Side-chain edits in a minibinder against ribosomal protein uS17

The target was small ribosomal subunit protein uS17 from the Patescibacteria group.

Target sequence: MEKKSKKRKLSGEVVSAKMQKTAVVVVKRVKTHPLYHKRMVLSSRFKAENPDNKFREGDYVVIEETRPMSKGKRWLIIGKTKQLI

Starting binder sequence: DEIVRLNRRFLREMRRNLRRVLRREGVPERVAREVRRRVEKDFIMILYAFEVEDDEDDAEERRRRYERLYRILAENAEEMFRLTIEEVRREQ

This is the structural model for those sequences.
């Protein structure tokens, strides 16, 4: 099995799956806030392709960056997050 | 799996810390229940995001990175709790 180049991956929760083939995924992470210089929990929202509309609100998913073609990056849900808890 | 055990230990410690803060602040149970739910979800989401973004293959270095994450989260936990309590109170 060939090893492929790593594409950027993020993990988050599907918060909306009402659109056809599109889900909104929220990713939370710890970052140093540029104005406050403090470590903060920050949320980002990503529109991701939801293949066959199979991922629903409340699912924890992995999204993978698709090849960027324009200013807005594209993301694809590639599966549910593996158990870490 | 060692990382799963470490995550579970961290979450238990944070639940204990949050319960202490909710009692100290006299937060009503209706609000406290929602705060516990949101805080738990937030920590879980941060841990999953960290796992996916972490590119380290060495087990010892990977463990050290998780331990650093736990310290950062624990150091900021009470601020996170306070903000979540305020948010839930406004909604109810």
């Amino acid at each position: 099995m060939e090893k492929k180049s790593k594409k950027r991956k993020l993990s988050g929760e599907v918060v909306s799956a009402k659109m056809q083939k599109t889900a909104v995924v929220v990713v939370k992470r710890v970052k140093t806030h540029p104005l406050y210089h403090k470590r903060m929990v920050l949320s980002s929202r990503f529109k991701a392709e939801n293949p066959d509309n199979k991922f629903r609100e409340g699912d924890y998913v992995v999204i993978e960056e698709t090849r960027p073609m324009s200013k807005g990056k594209r993301w694809l849900i590639i599966g549910k997050t593996k158990q870490l808890i | 799996d060692e990382i799963v055990r470490l995550n579970r230990r961290f979450l238990r410690e944070m639940r204990r810390n949050l319960r202490r803060v909710l009692r100290r602040e006299g937060v009503p149970e209706r609000v406290a229940r929602e705060v516990r739910r949101r805080v738990e979800k937030d920590f879980i989401m941060i841990l999953y995001a960290f796992e996916v973004e972490d590119d380290e293959d060495d087990a010892e270095e990977r463990r050290r990175r998780y331990e650093r994450l736990y310290r950062i989260l624990a150091e900021n936990a009470e601020e996170m709790f306070r903000l979540t309590i305020e948010e839930v109170r406004r909604e109810q």

All structures and effects on binding described here were computed by a predictive model, and none was measured.

The first design combined I44F and M45F in the binder's second helix, where Ile44 grazed target Tyr60 and Met45 lay against target Glu13, Val26, Lys28 and Tyr60. Predicted affinity decreased, and the starting sequence remained the running best. The binder could not be placed reliably. Rigid rings may have fitted this surface poorly, although neither edit was isolated.

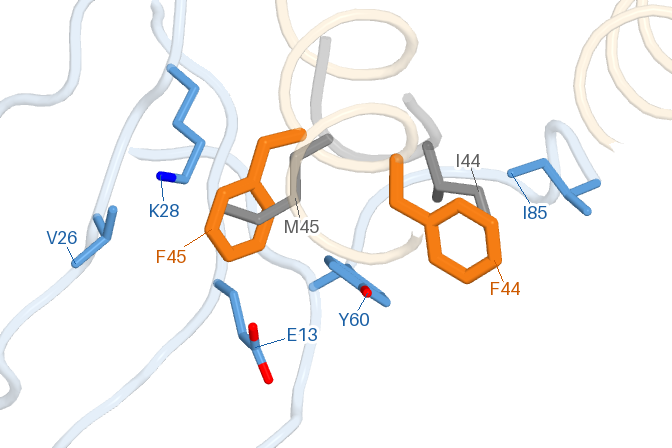
I44F and M45F near target Glu13, Val26, Lys28 and Tyr60, with old side chains in gray, new ones in orange and target residues in blue. The close-ups each come from a single predicted structure, whose polar contacts are dashed; some don't hold up in repeat predictions, and the text doesn't count them.

I46V shortened a second-helix residue that touched target Lys28, Val30 and Val41. The modelled interface improved, and the edit was carried forward. Valine kept the contacts with Lys28 and Val41, suggesting that a smaller hydrophobic group sat more comfortably against these strands.

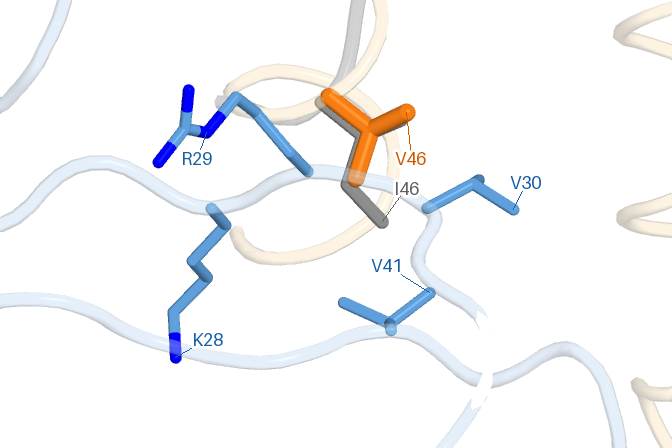
I46V beside target Lys28, Arg29, Val30 and Val41.

N7W and V52L were made together. Binder Asn7, in the first helix, hydrogen-bonded to the backbone of target Leu84, while Val52, in the second, rested on target Lys9, Leu10, Ser11 and Val62. Predicted affinity decreased sharply, and both edits were discarded. No dependable binding mode emerged, and either a lost hydrogen bond or crowding by the larger side chains could have been responsible.

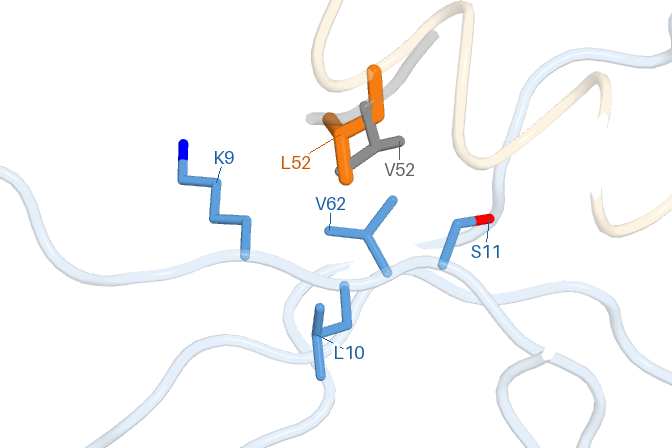
V52L beside target Lys9, Leu10, Ser11 and Val62.

Y48V replaced a second-helix tyrosine that lay against target Thr81 and Leu84. The modelled interface deteriorated severely, so tyrosine was retained. The binder's position became uncertain. Valine has no hydroxyl and branches close to the backbone, and either property may have suited this site poorly.

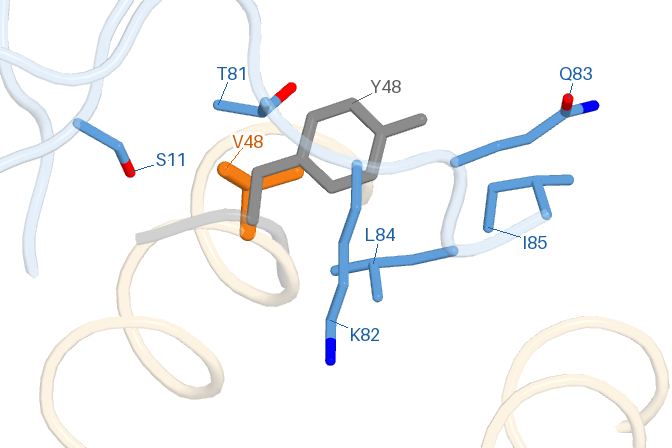
Y48V with target Ser11 and the stretch from Thr81 to Ile85.

In the third helix, L83F enlarged a leucine that only brushed target Met40. Predicted affinity was essentially unchanged, and the edit was not kept. Phenylalanine found no lasting contact, although binder Ile44 gained one with target Ile85. The ring apparently added little at this edge of the interface.

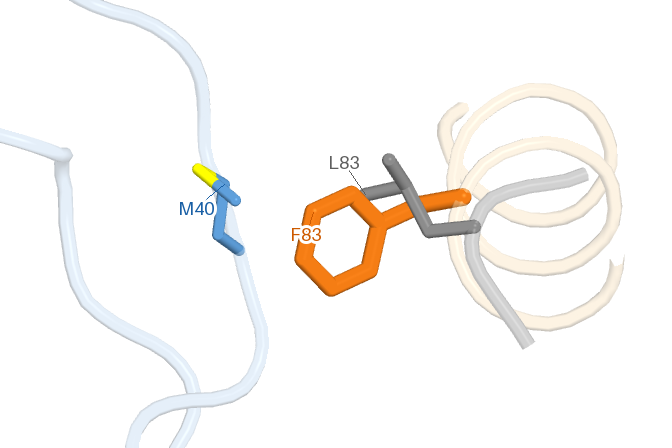
L83F near target Met40.

The next design paired L11A with D42H. Leu11, in the binder's first helix, touched target Ile85, and Asp42, in the second, formed a salt bridge with target Lys28. A large decrease in predicted affinity followed, and the running best stood. The model gave no reliable complex. The edits removed both hydrophobic bulk and a complementary charge, and either loss may have mattered.

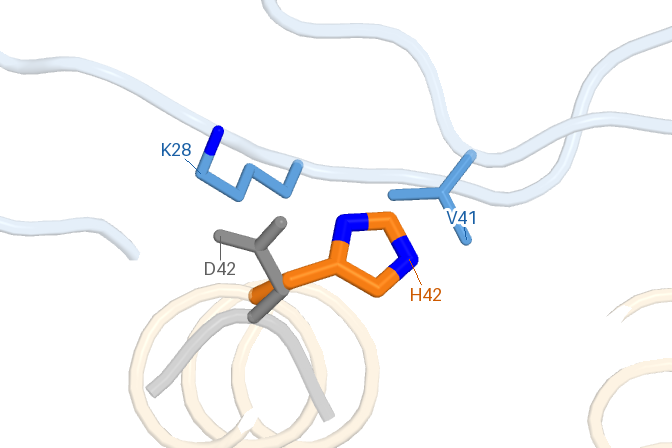
D42H, laid onto the earlier design's pose, with target Lys28 and Val41.

A49V altered a second-helix alanine that lay just within reach of target Ser11, Val27, Lys28 and Arg29. The modelled interface deteriorated, and the edit was dropped. Valine did settle against Ser11 and Arg29, so closer contact was not sufficient. Its branching next to the backbone may have been awkward within the helix.

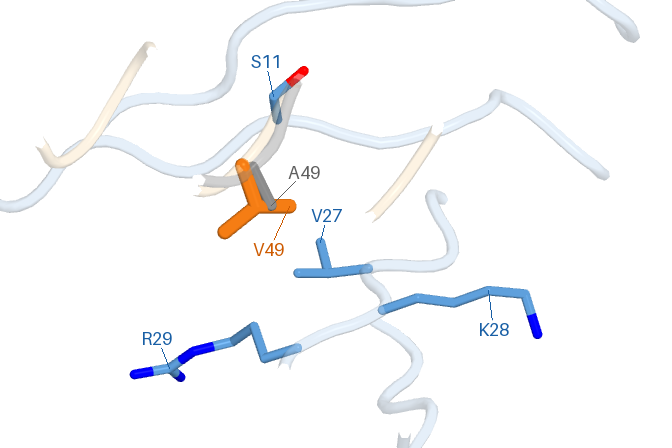
A49V among target Ser11, Val27, Lys28 and Arg29.

Y48V was then combined with V52D, changing the binder tyrosine beside target Thr81 and Leu84 and the valine on target Lys9, Leu10, Ser11 and Val62. Predicted affinity decreased steeply, and neither edit was retained. The binder had no convincing placement. Because Y48V alone had been similarly damaging, this design said little about the aspartate.

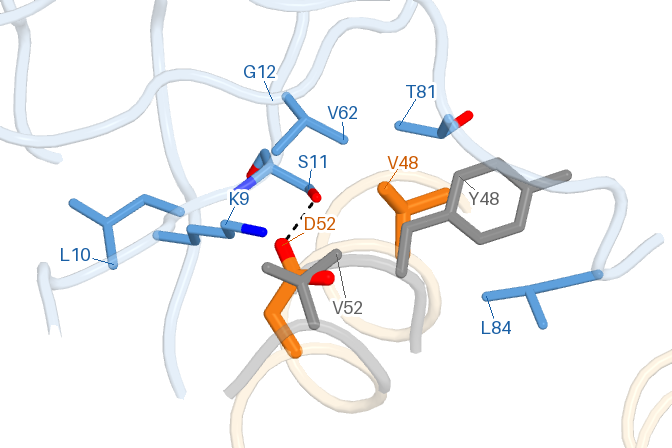
Y48V and V52D with target Lys9, Leu10, Ser11, Val62, Thr81 and Leu84.

V4W and I44W introduced tryptophan into the first and second helices. Binder Val4 touched target Leu84 and Ile85, whereas Ile44 had no persistent partner. The modelled interface deteriorated greatly, leaving the running best as it was. No trustworthy arrangement was found, possibly because one or both rings were too bulky to lie beside the target's C-terminal tail.

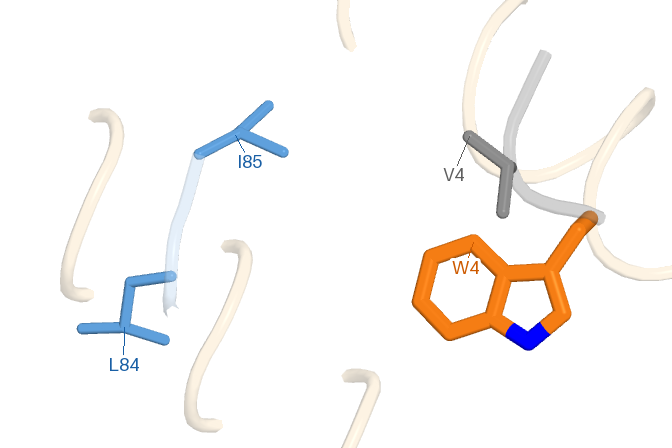
V4W beside target Leu84 and Ile85.

K41Q replaced the second-helix lysine that formed a salt bridge with target Glu13. Predicted affinity decreased, and lysine stayed. Glutamine still hydrogen-bonded to Glu13, which suggested that a neutral donor could not fully replace a positive charge opposite this carboxylate.

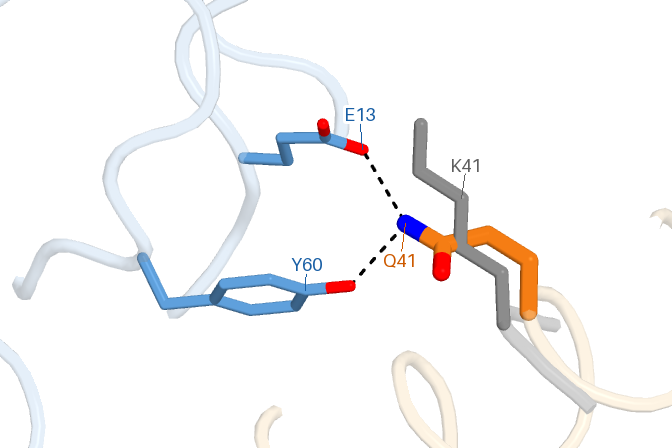
K41Q with target Glu13 and Tyr60.

V52D was next made alone, at the binder valine resting on target Lys9, Leu10, Ser11 and Val62. The result was a severe deterioration of the modelled interface, and the edit was rejected. Although no reliable structure was available, a likely cause was the cost of stripping water from a carboxylate on a partly hydrophobic patch.

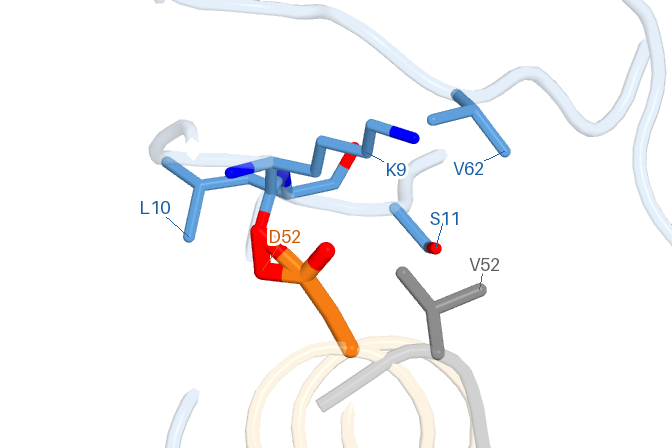
V52D beside target Lys9, Leu10, Ser11 and Val62.

I44L exchanged a second-helix isoleucine, which had no consistent target contact, for its isomer. Predicted affinity decreased, so the running best was unchanged. Leucine reached target Ile85, and this added contact did not explain the loss.

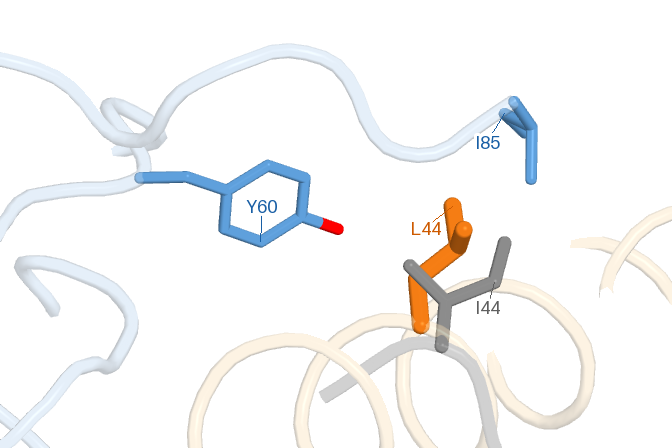
I44L near target Tyr60 and Ile85.

A49Q and E51Y were introduced together in the second helix, where Ala49 lightly touched target Ser11, Val27, Lys28 and Arg29, and Glu51 lay against target Leu84. The modelled interface improved, and this design became the running best. Binder Gln49 contacted target Leu10, Val27 and Arg29 and hydrogen-bonded to the backbone of Ser11. Binder Tyr51 lay against target Lys82 and Leu84 and hydrogen-bonded to the lysine. Elsewhere, binder Ile44 and Met45 gained contacts with target Ile85 and Gly12 respectively, while binder Val52 lost target Val62. Both new side chains combined packing with a hydrogen bond, which plausibly helped, but their contributions could not be separated.

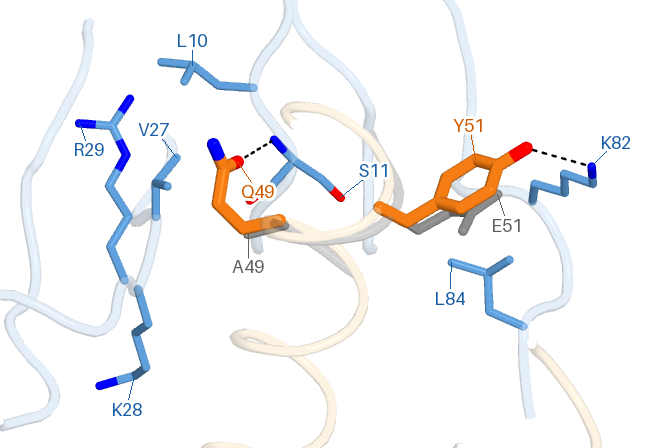
A49Q and E51Y with target Leu10, Ser11, Val27, Arg29, Lys82 and Leu84.

D57K reversed the charge of a binder loop residue that had no stable contact with the target. Predicted affinity increased, and the edit was adopted. Lys57 also lacked a steady partner, but binder Phe43 and Leu73 now touched target Met40, and binder Ile72 moved from target Arg39 to Pro34. Binder Tyr48 lost a hydrogen bond to the backbone of target Leu84. No direct contact explained the gain, which may have reflected a small shift in how the helices sat.

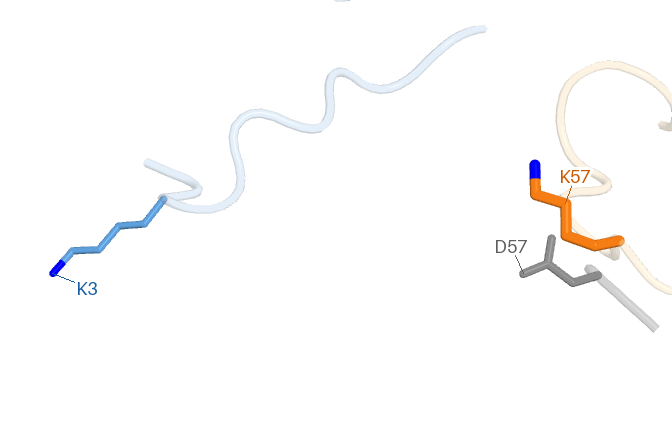
D57K with target Lys3.

R30E reversed another charge, at a second-helix arginine lying away from the target. The modelled interface was about as favorable as before, and arginine was kept. Glu30 made no lasting contact either. Hydrogen bonds appeared from binder Tyr51 to target Lys82 and from binder Glu79 to target His37, without evident net benefit.

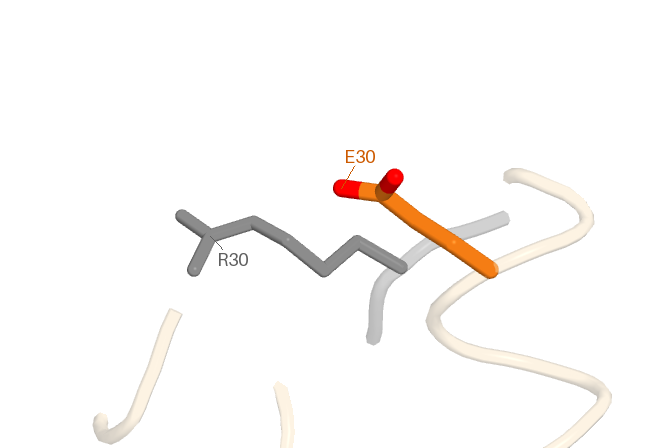
R30E, with no target residue close enough to be drawn.

Y48S shortened the second-helix tyrosine, which by then touched target Tyr60, Thr81, Leu84 and Ile85. Predicted affinity increased, making this the running best. Serine hydrogen-bonded to target Ser11, and the bond from binder Tyr51 to target Lys82 was present again. Binder Arg8 lost its hydrogen bond to the backbone of target Ile85, and binder Phe43 left target Met40. The ring was thus dispensable, and the contrast with Y48V suggested that a small polar group suited the site better than a branched nonpolar one.

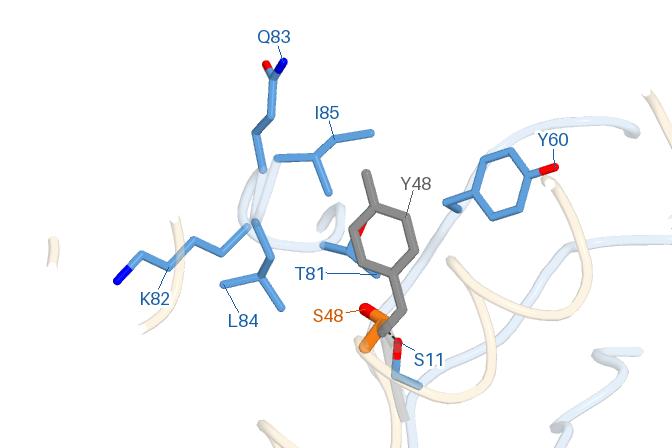
Y48S with target Ser11, Tyr60, Thr81, Leu84 and Ile85.

M45I changed the second-helix methionine lying across target Gly12, Glu13, Lys28 and Tyr60. The modelled interface deteriorated markedly, and methionine was retained. Isoleucine kept most of these contacts, exchanging Gly12 for Val27. Binder Val46, Ile72 and Leu73 lost target Arg29, Pro34 and Met40 respectively, while binder Ile44 and Asn76 gained target Tyr60 and Arg39. The branched side chain may have shifted the binder where flexible methionine had conformed to the strands.

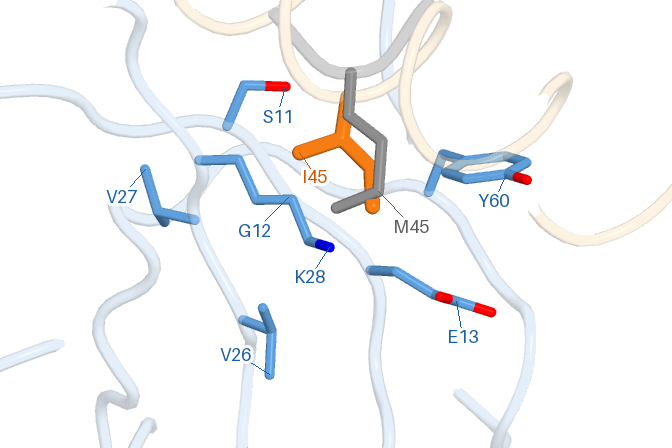
M45I among target Gly12, Glu13, Val27, Lys28 and Tyr60.

N7L replaced the first-helix asparagine that hydrogen-bonded to the backbone of target Leu84. Predicted affinity decreased greatly, and the edit was set aside. The binder could not be positioned with confidence. Leucine is similar in size but its side chain cannot form that bond, a loss that may also have affected the design containing N7W.

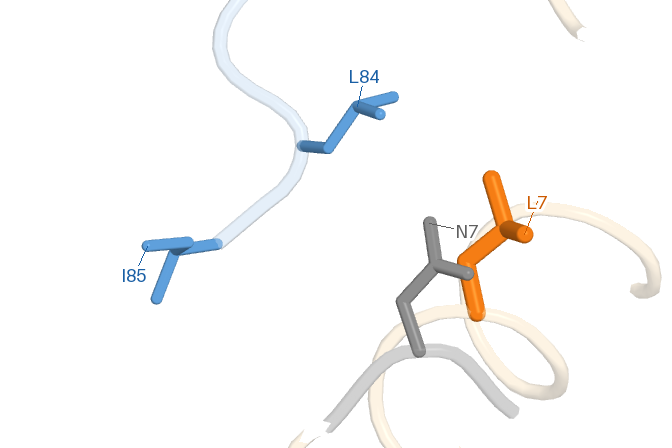
N7L beside target Leu84 and Ile85.

R8D altered the neighboring binder arginine, which rested on target Ile85. The modelled interface deteriorated sharply, and the running best was kept. No reliable complex was obtained. Aspartate may have been too short to cover Ile85, or may have been repelled by the carboxylate at the end of the modelled target chain.

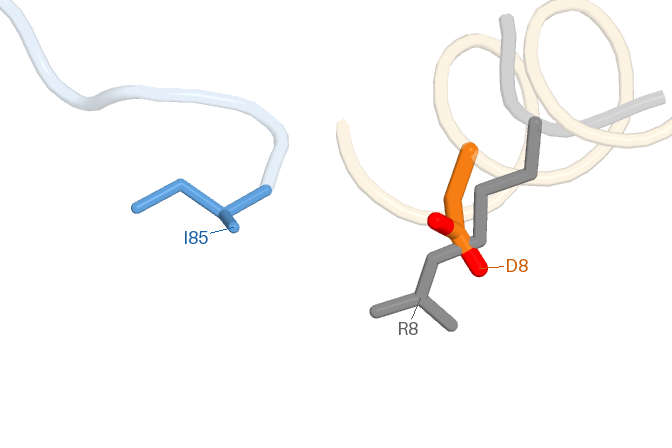
R8D beside target Ile85.

The best design overall carried I46V, Y48S, A49Q, E51Y and D57K. Its interface was modelled with confidence, and its predicted affinity was far higher than that of the starting binder.

Final binder sequence: DEIVRLNRRFLREMRRNLRRVLRREGVPERVAREVRRRVEKDFIMVLSQFYVEDDEKDAEERRRRYERLYRILAENAEEMFRLTIEEVRREQ

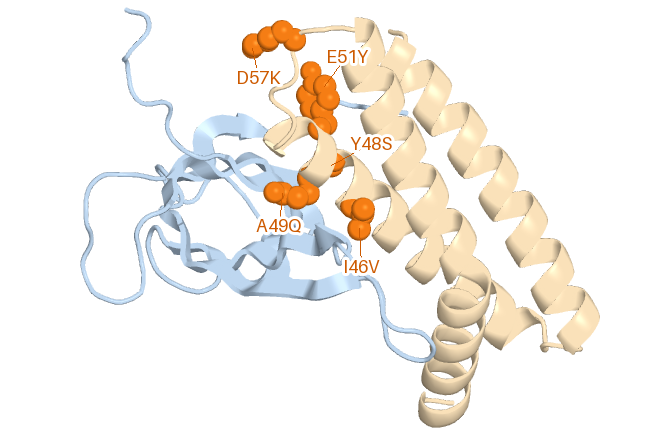
The whole final complex, with the target in pale blue, the binder in pale orange and the side chains that differ from the start as orange spheres.

The predictions favored a binder whose second helix lay along the target's strands. On that helix they preferred flexible methionine at 45 over target Gly12, Glu13, Lys28 and Tyr60, with compact valines at 46 and 52. They also favored serine at 48 and the pairing of glutamine at 49 with tyrosine at 51, which supplied hydrogen bonds to target Ser11 and Lys82. A positive charge at 41 suited target Glu13, and a negative charge at 42 probably suited target Lys28, although that position was never edited alone.

The first helix held target Leu84 and Ile85, apparently needing a hydrogen-bonding amide at 7 and preferring arginine to aspartate at 8, flanked by aliphatic residues at 4 and 11. The third helix covered target Val30 and the loop from Pro34 to Met40, and lysine was favored at binder position 57 without any steady contact. The predictions argued against isoleucine at 45, valine at 48 or 49, leucine at 7 or 44, and aspartate at 8 or 52. Large aromatic residues at 4, 7, 44 and 45 also appeared unfavorable, though that evidence came only from paired edits.